# Editing a nanobody against a Sphingobacterium helix-turn-helix protein

The target was a helix-turn-helix domain-containing protein from Sphingobacterium.

Target sequence: MSEKDIFLKNIGASIRKLRLDKGLTQLELAHKVGKDQQSIQRLEAGNINATLYYLSEIATGLDMSFEDFMKELKSG

Starting nanobody (VHH), numbered sequentially rather than by an antibody scheme: EVQLQASGGGLVQAGGSLRLSCAASRSISSLLAMGWYRQAPGKQRELVASIRRDGGTNYPDSVKGRFAISRDNAENTVYLQMNSLKPEDTAVYYCNTLEDDTQSFWGQGTQVTVSS

Predicted starting complex, target first:
Amino acid sequence: MSEKDIFLKNIGASIRKLRLDKGLTQLELAHKVGKDQQSIQRLEAGNINATLYYLSEIATGLDMSFEDFMKELKSG
Amino acid sequence: EVQLQASGGGLVQAGGSLRLSCAASRSISSLLAMGWYRQAPGKQRELVASIRRDGGTNYPDSVKGRFAISRDNAENTVYLQMNSLKPEDTAVYYCNTLEDDTQSFWGQGTQVTVSS
Repeated sequence: MSEKDIFLKNIGASIRKLRLDKGLTQLELAHKVGKDQQSIQRLEAGNINATLYYLSEIATGLDMSFEDFMKELKSG
Repeated sequence: EVQLQASGGGLVQAGGSLRLSCAASRSISSLLAMGWYRQAPGKQRELVASIRRDGGTNYPDSVKGRFAISRDNAENTVYLQMNSLKPEDTAVYYCNTLEDDTQSFWGQGTQVTVSS
């Protein structure tokens, strides 16, 4: 497993924890950010290299400032 | 499918305490998360406490330090201890579970009324 793969999996797992903290299903979060459930699933599994803008949309969907959201992400 | 029964609401004076219970129809040890939400008249429902399967908890600033969520896996029950209650905590309280990343289930509400 590459360093990139590990990084993306850890970031995805952090996003999943934050979503669970907010009590949202993947579909509910997807609806808040204008995506489908599979997009959220791929993000949380570490299967996409999300843009900074996509991460900002996720933060908004979780009702978090981008700054607080980024502080919660664990890369490893 | 998980059936949830919330109870323990009532009328309490400001500064008082209440403990809400949410009994599940089956084992809660495998559920991804459980939470408590409230809805006051004319307002949107809001999360007031959550607990993940790994034990991590989360609270909004409005209740942090006053409310505590806990669970008893042997009794299939999740609790919300509410201390230092304020009139603005008056609402119908609901419990919820995330069975997995795609499915959630809700209980019936229990009324909490905090008098000044």

Every structure and every verdict on binding here came from computation, not experiment.

## Round 1

The starting nanobody, our first template, received lysine in place of Arg52 in CDR2 and phenylalanine in place of Leu98 in CDR3. Arg52 had formed a salt bridge with target Asp21 and rested against Leu20 and the like-charged Lys17. Leu98 had covered target Leu20, Gly23, Leu24 and Thr25.

The variant was far inferior by the score. It had no reliable predicted pose, so there were no new contacts to interpret, and both edits were dropped.

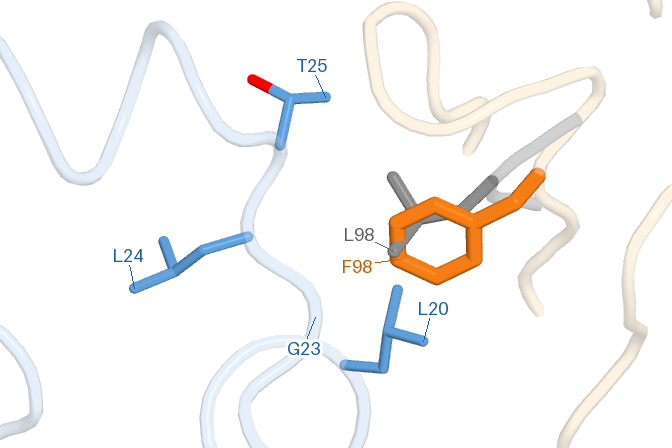
Phenylalanine in place of Leu98 near target Leu20, Gly23, Leu24 and Thr25, with the old side chain gray, the new one orange and target residues blue. Here and below, any dashes link polar atoms that lie close in one sampled model; the text goes by what most predictions agree on, which may be fewer bonds.

## Round 2

Next came tryptophan in place of Asp54 in CDR2 and glutamate in place of Asp101 in CDR3. Asp54 had only grazed target Lys17. Asp101, though near the like-charged target Glu44, had made salt bridges with Arg16 and Arg19 and a main-chain hydrogen bond with Gln26.

By the score, this pair was greatly inferior, and its placement on the target was uncertain. Glutamate's extra methylene may have misaligned the salt bridges, or the bulky tryptophan may have been responsible.

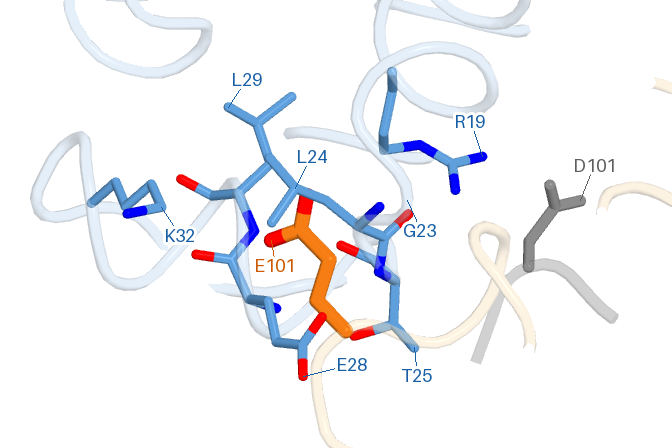
Glutamate in place of Asp101, overlaid on the template's pose near target Arg19, Thr25 and Glu28.

## Round 3

Lysine in place of Arg52 was now paired with glutamine in place of Leu98. The old residues had engaged target Asp21 and the patch around Leu20, respectively.

The result was far inferior by the score, with no dependable model of the complex. A polar amide could be a poor match for the target's leucines, but the lysine was an equally plausible cause.

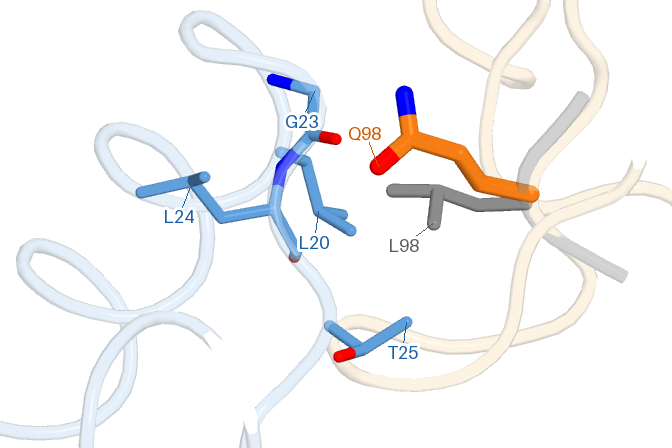
Glutamine in place of Leu98, overlaid on the template's pose beside target Leu20, Gly23, Leu24 and Thr25.

## Round 4

Both edits fell in CDR2: asparagine in place of Ser50 and histidine in place of Asn58. Each old residue had hydrogen-bonded to the backbone of target Asp21, and Asn58 had also leaned against that residue.

This design was superior by the score and became the template. Asn50 bonded to the backbone of target Leu20 and lay against Asp21, while His58 kept the Asp21 contact without the hydrogen bond. The longer reach of Asn50 may have helped, although the two edits were not separated.

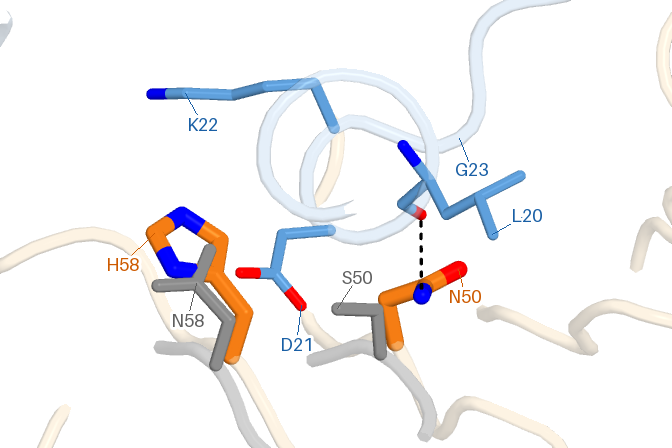
Asparagine in place of Ser50 and histidine in place of Asn58, along target Leu20 to Gly23.

## Round 5

The new template took asparagine in place of Arg52, the salt-bridge partner of target Asp21, and phenylalanine in place of Leu98, which lay over target Leu20 and Gly23 to Thr25.

The score put this variant far below the template. Phe98 covered the same patch and Asp101 gained packing against target Arg16, but Asn52 scarcely reached target Lys17 or Asp21. Losing arginine's salt bridge and packing seemed the likeliest cost.

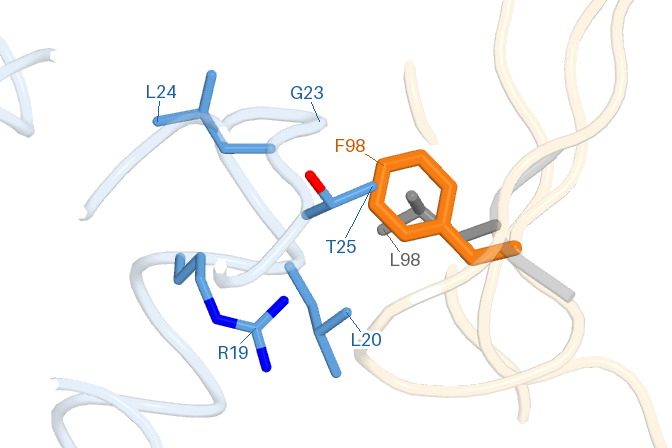
Phenylalanine in place of Leu98, with target Arg19, Leu20 and Gly23 to Thr25.

## Round 6

This round combined lysine in place of Arg52 with glycine in place of Asp101. Between them, the old residues had supplied the salt bridges to target Asp21, Arg16 and Arg19.

The design proved far inferior by the score and could not be placed with confidence. Glycine offered the target's arginines no carboxylate and may have loosened CDR3, on top of any cost from the lysine.

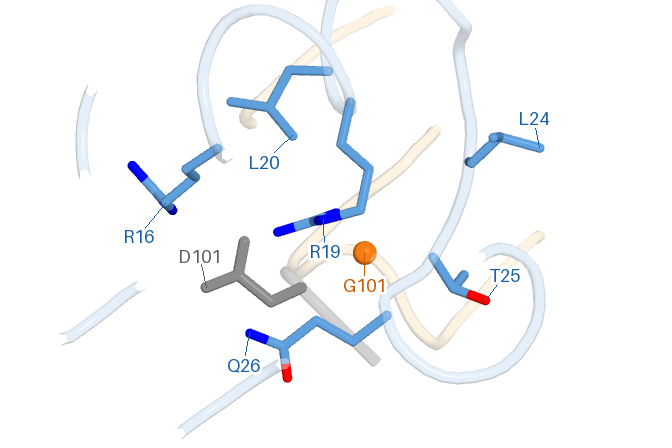
Glycine in place of Asp101, overlaid on the template's pose near target Arg16, Arg19 and Gln26.

## Round 7

The edits were tyrosine in place of Arg52 and methionine in place of Leu98. Arg52 had spanned target Lys17, Leu20 and Asp21, while Leu98 had covered the neighbouring leucine patch.

By the score the variant was about level with the template, which was retained. Tyr52 lay against target Lys17 and hydrogen-bonded to Asp21, and Met98 preserved leucine's contacts. Framework Tyr37 gained bonds to the backbone of target Leu20 and Asp21 and contact with Lys22, while binder Leu47 and Asn50 lost some packing. These gains and losses apparently balanced, with flexible, nonpolar methionine a reasonable stand-in for leucine.

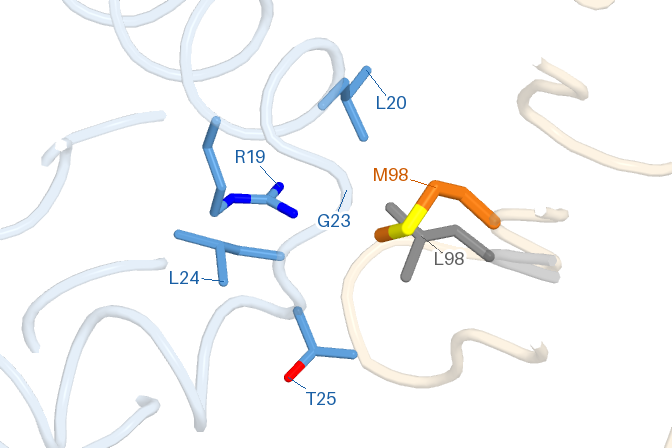
Methionine in place of Leu98, with target Arg19, Leu20 and Gly23 to Thr25.

## Round 8

Phenylalanine in place of Arg52 came with proline in place of His58. Both old side chains had touched target Asp21.

This combination was inferior by a wide margin in the score, and no trustworthy pose emerged. Phenylalanine lacked the hydroxyl that had presumably let tyrosine bond to target Asp21, and proline could have distorted the binder's backbone.

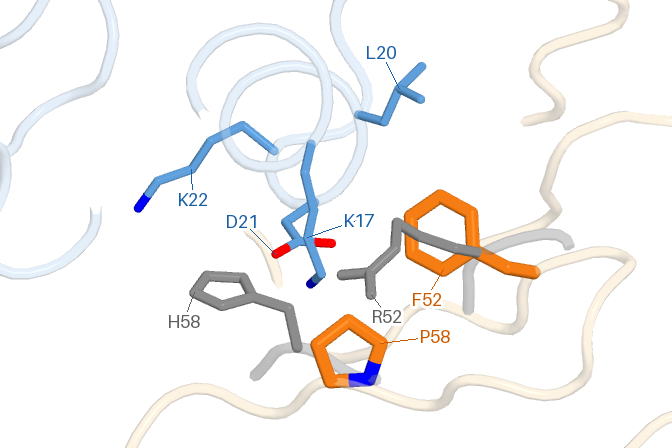
Phenylalanine in place of Arg52 and proline in place of His58, near target Lys17, Leu20, Asp21 and Lys22.

## Round 9

Tyrosine in place of His58 came with asparagine in place of Asp100. His58 had rested on target Asp21, whereas Asp100, in CDR3, had made no consistent contact.

The variant was superior by the score, and both edits passed into the template. Tyr58 lay across target Asp21 and Lys22 and hydrogen-bonded to the lysine, while Asn100 still had no regular partner. The larger ring and its hydroxyl offered the visible explanation, but removing a negative charge from CDR3 might also have contributed.

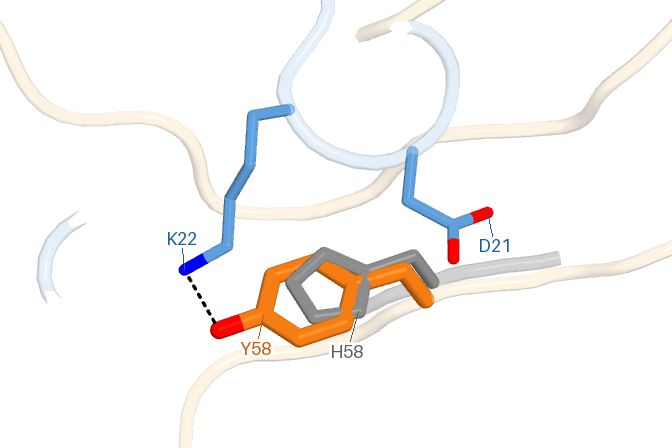
Tyrosine in place of His58, beside target Asp21 and Lys22.

## Round 10

Isoleucine in place of Ala33, in CDR1, was combined with aspartate in place of Asn100. Ala33 had just brushed target Leu20, and Asn100 had no lasting contact.

The design came out far inferior by the score. Ile33 reached target Leu20, but Leu98 lost its contact there, and Asn50 and Arg52 no longer packed against target Asp21. Asp100 remained unengaged. The branched isoleucine may have crowded its neighbours, though the restored charge could not be excluded.

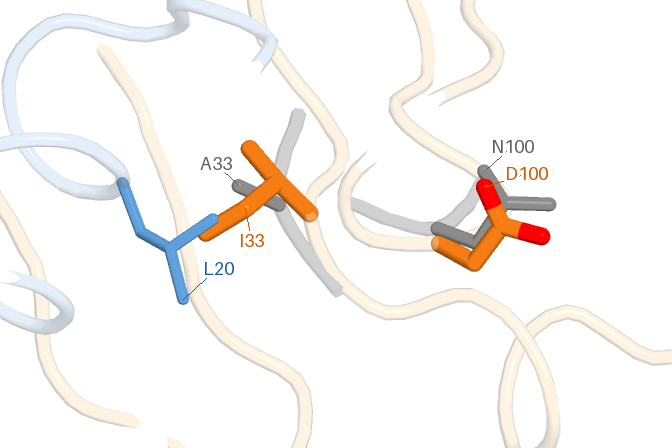
Isoleucine in place of Ala33 and aspartate in place of Asn100, shown with target Leu20.

## Round 11

Here lysine in place of Arg52 accompanied tryptophan in place of Asn96, in CDR3. Arg52 had lain along target Lys17, Leu20 and Asp21, and Asn96 had hardly met target Gly23.

By the score, the result was greatly inferior. Lys52 kept the salt bridge to target Asp21 and stayed near the positive Lys17, but lost arginine's packing. Trp96 settled on target Gly23, and binder Leu32 lost its contact with Leu20. Charge alone may have been insufficient at position 52, or the indole may have shifted the interface.

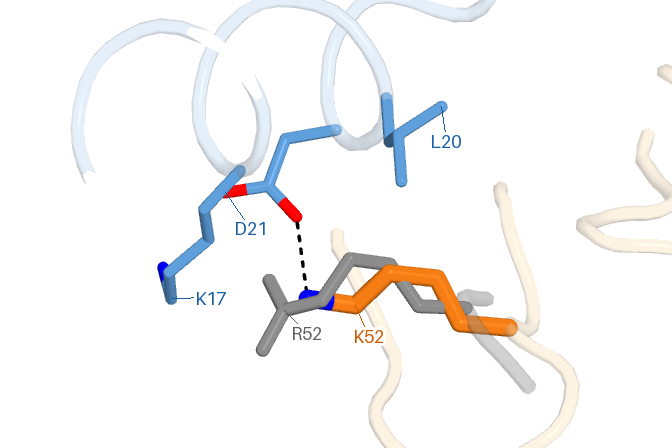
Lysine in place of Arg52, with target Lys17, Leu20 and Asp21.

## Round 12

The template received serine in place of Asn50 and lysine in place of Leu98. By now Asn50 bonded to the backbone of both target Leu20 and Asp21, and Leu98 touched target Leu20, Leu24 and Thr25.

Far inferior by the score, this variant also lacked a convincing pose. Burying a charge against leucines was probably costly, and serine may have added to the loss.

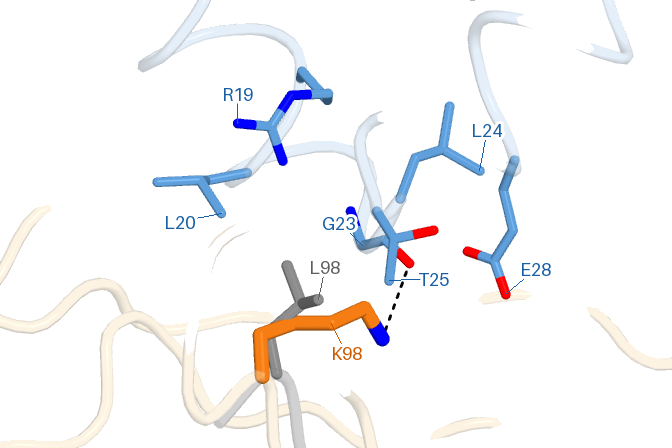
Lysine in place of Leu98, near target Leu20, Leu24, Thr25 and Glu28.

## Round 13

Glutamate in place of Leu32, in CDR1, was tried with asparagine in place of Tyr58. Leu32 had sat against target Leu20, and Tyr58 against target Asp21 and Lys22.

The pair was inferior by the score. Glu32 formed a salt bridge with target Arg16, and Asn58 bonded to the Asp21 backbone but did not reach Lys22. Binder Tyr37 also lost its bond to that lysine's backbone. The new ion pair seemingly did not repay the lost contacts.

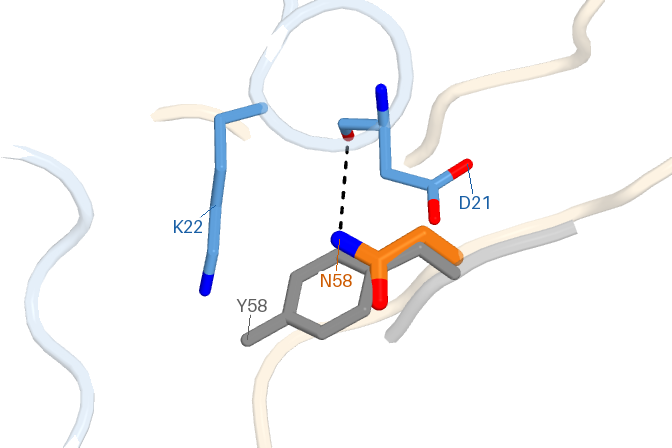
Asparagine in place of Tyr58, beside target Asp21 and Lys22.

## Round 14

Aspartate in place of Leu32 joined serine in place of Asn50. Both old residues had engaged target Leu20, the first through packing and the second through a bond to its backbone.

The score rated this design far inferior, and its binding geometry was unresolved. A short carboxylate would be expected to suit a leucine neighbour poorly, although its effect was not separated from serine's.

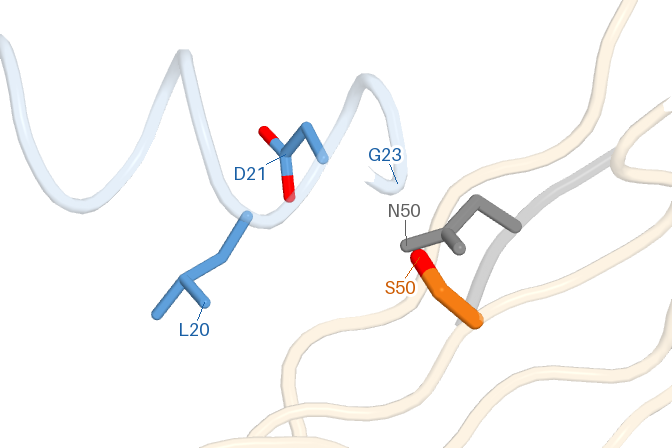
Serine in place of Asn50, with target Leu20, Asp21 and Gly23.

## Round 15

Serine in place of Asn50 was next paired with threonine in place of Ser104, in CDR3. Asn50 had held the backbone of target Leu20 and Asp21, while Ser104 had only skimmed target Thr25 and Glu28.

This variant was inferior by the score. Ser50 kept its contacts with target Asp21 but lacked the Leu20 bond, and Thr104 packed against target Thr25. The missing hydrogen bond plausibly outweighed the added packing.

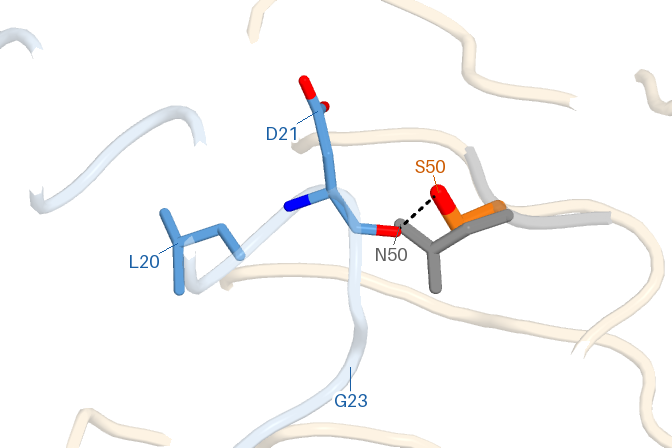
Serine in place of Asn50, alongside target Leu20, Asp21 and Gly23.

## Round 16

The edits were isoleucine in place of Leu32 and tyrosine in place of Leu98. Both leucines had contacted target Leu20, with Leu98 extending to Leu24 and Thr25.

The outcome was far inferior by the score, without a well-defined complex. Altered branching or a larger ring could have spoiled the fit around target Leu20, but no contacts were available to decide.

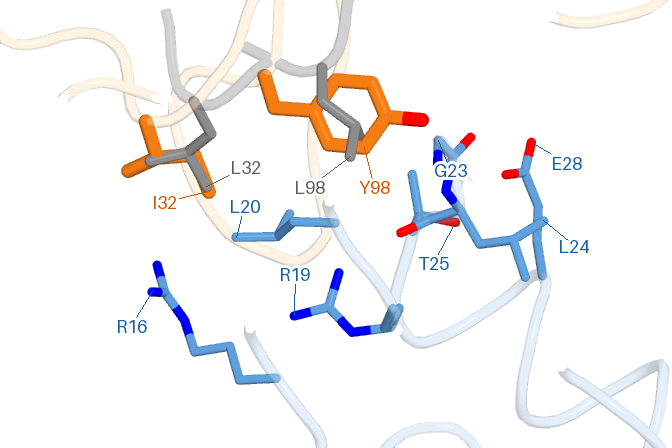
Tyrosine in place of Leu98 and isoleucine in place of Leu32, near target Arg16, Leu20, Leu24 and Thr25.

## Round 17

This round put tyrosine in place of both Arg52, the partner of target Asp21, and Leu98, which covered target Leu20, Leu24 and Thr25.

By the score, the design was far inferior. Tyr52 hydrogen-bonded to target Lys17 and Asp21, and Tyr98 to the backbone of target Leu20 and Leu24. Binder Tyr37 traded its bond to the target backbone at Lys22 for bonds at Leu20 and Asp21, while Leu47 lost target Lys22 and Asn50 lost its Leu20 bond. Since Tyr52 had been tolerated alongside methionine on an earlier template, suspicion fell on the bulk of Tyr98.

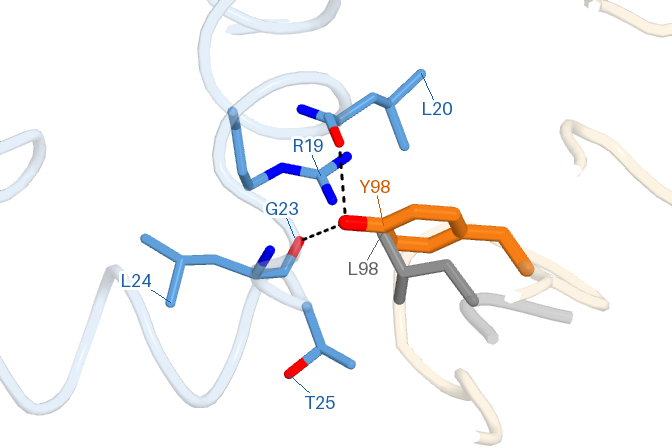
Tyrosine in place of Leu98, with target Arg19, Leu20 and Gly23 to Thr25.

## Round 18

CDR3 took alanine in place of Leu98 and glycine in place of Asp101. The old residues had met the target's leucine patch and its Arg16 and Arg19, respectively.

The variant was greatly inferior by the score, and the prediction settled on no credible pose. Trimming both side chains probably removed nonpolar packing and charge pairing together.

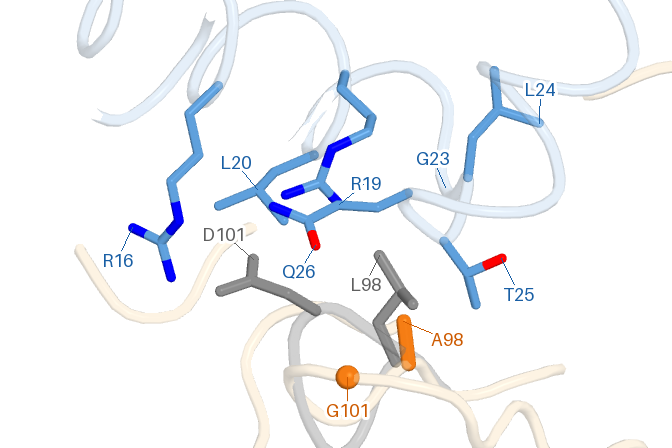
Glycine in place of Asp101 and alanine in place of Leu98, overlaid on the template's pose near target Arg16, Arg19, Leu20 and Gln26.

## The final design and what the target wants

The best design was the template from round 9, carrying asparagine in place of Ser50, tyrosine in place of Asn58 and asparagine in place of Asp100. It was far superior to the start by the score, and its interface was predicted with confidence.

Final sequence: EVQLQASGGGLVQAGGSLRLSCAASRSISSLLAMGWYRQAPGKQRELVANIRRDGGTYYPDSVKGRFAISRDNAENTVYLQMNSLKPEDTAVYYCNTLENDTQSFWGQGTQVTVSS

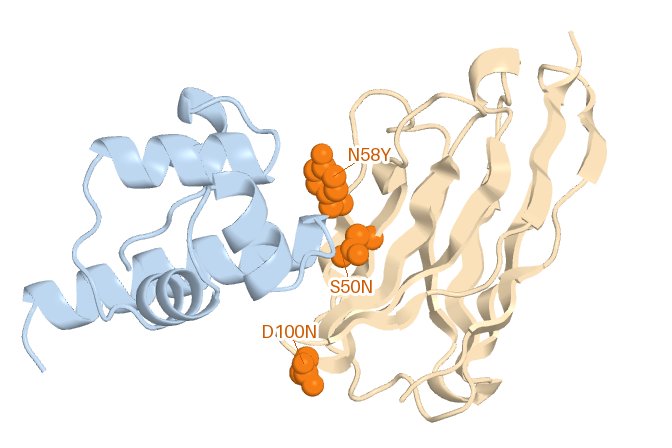
The final complex, with the target pale blue, the binder pale orange and side chains that differ from the start as orange spheres.

The predictions favored a binder that surrounded target Leu20 and hydrogen-bonded to the backbone from that helix end into the following loop. Binder Leu32 and Leu98 supplied medium-sized nonpolar side chains, while Asn50 and Tyr37 supplied the hydrogen bonds. Tyr58 and framework Leu47 covered target Lys22. Charge pairing completed the site, with Asp101 facing target Arg16 and Arg19, and Arg52 both packing and bridging to target Asp21. Tyrosine at 52 with methionine at 98 was a tolerated alternative on an earlier template.

Because edits came in pairs, the warnings about individual positions remained inferences. The predictions disfavored designs with aromatic, polar or very small residues at binder position 98, acids at 32, added bulk at 33 or 96, or a return to serine at 50. They also disfavored every design with lysine, asparagine or phenylalanine at 52, and every one that replaced Asp101.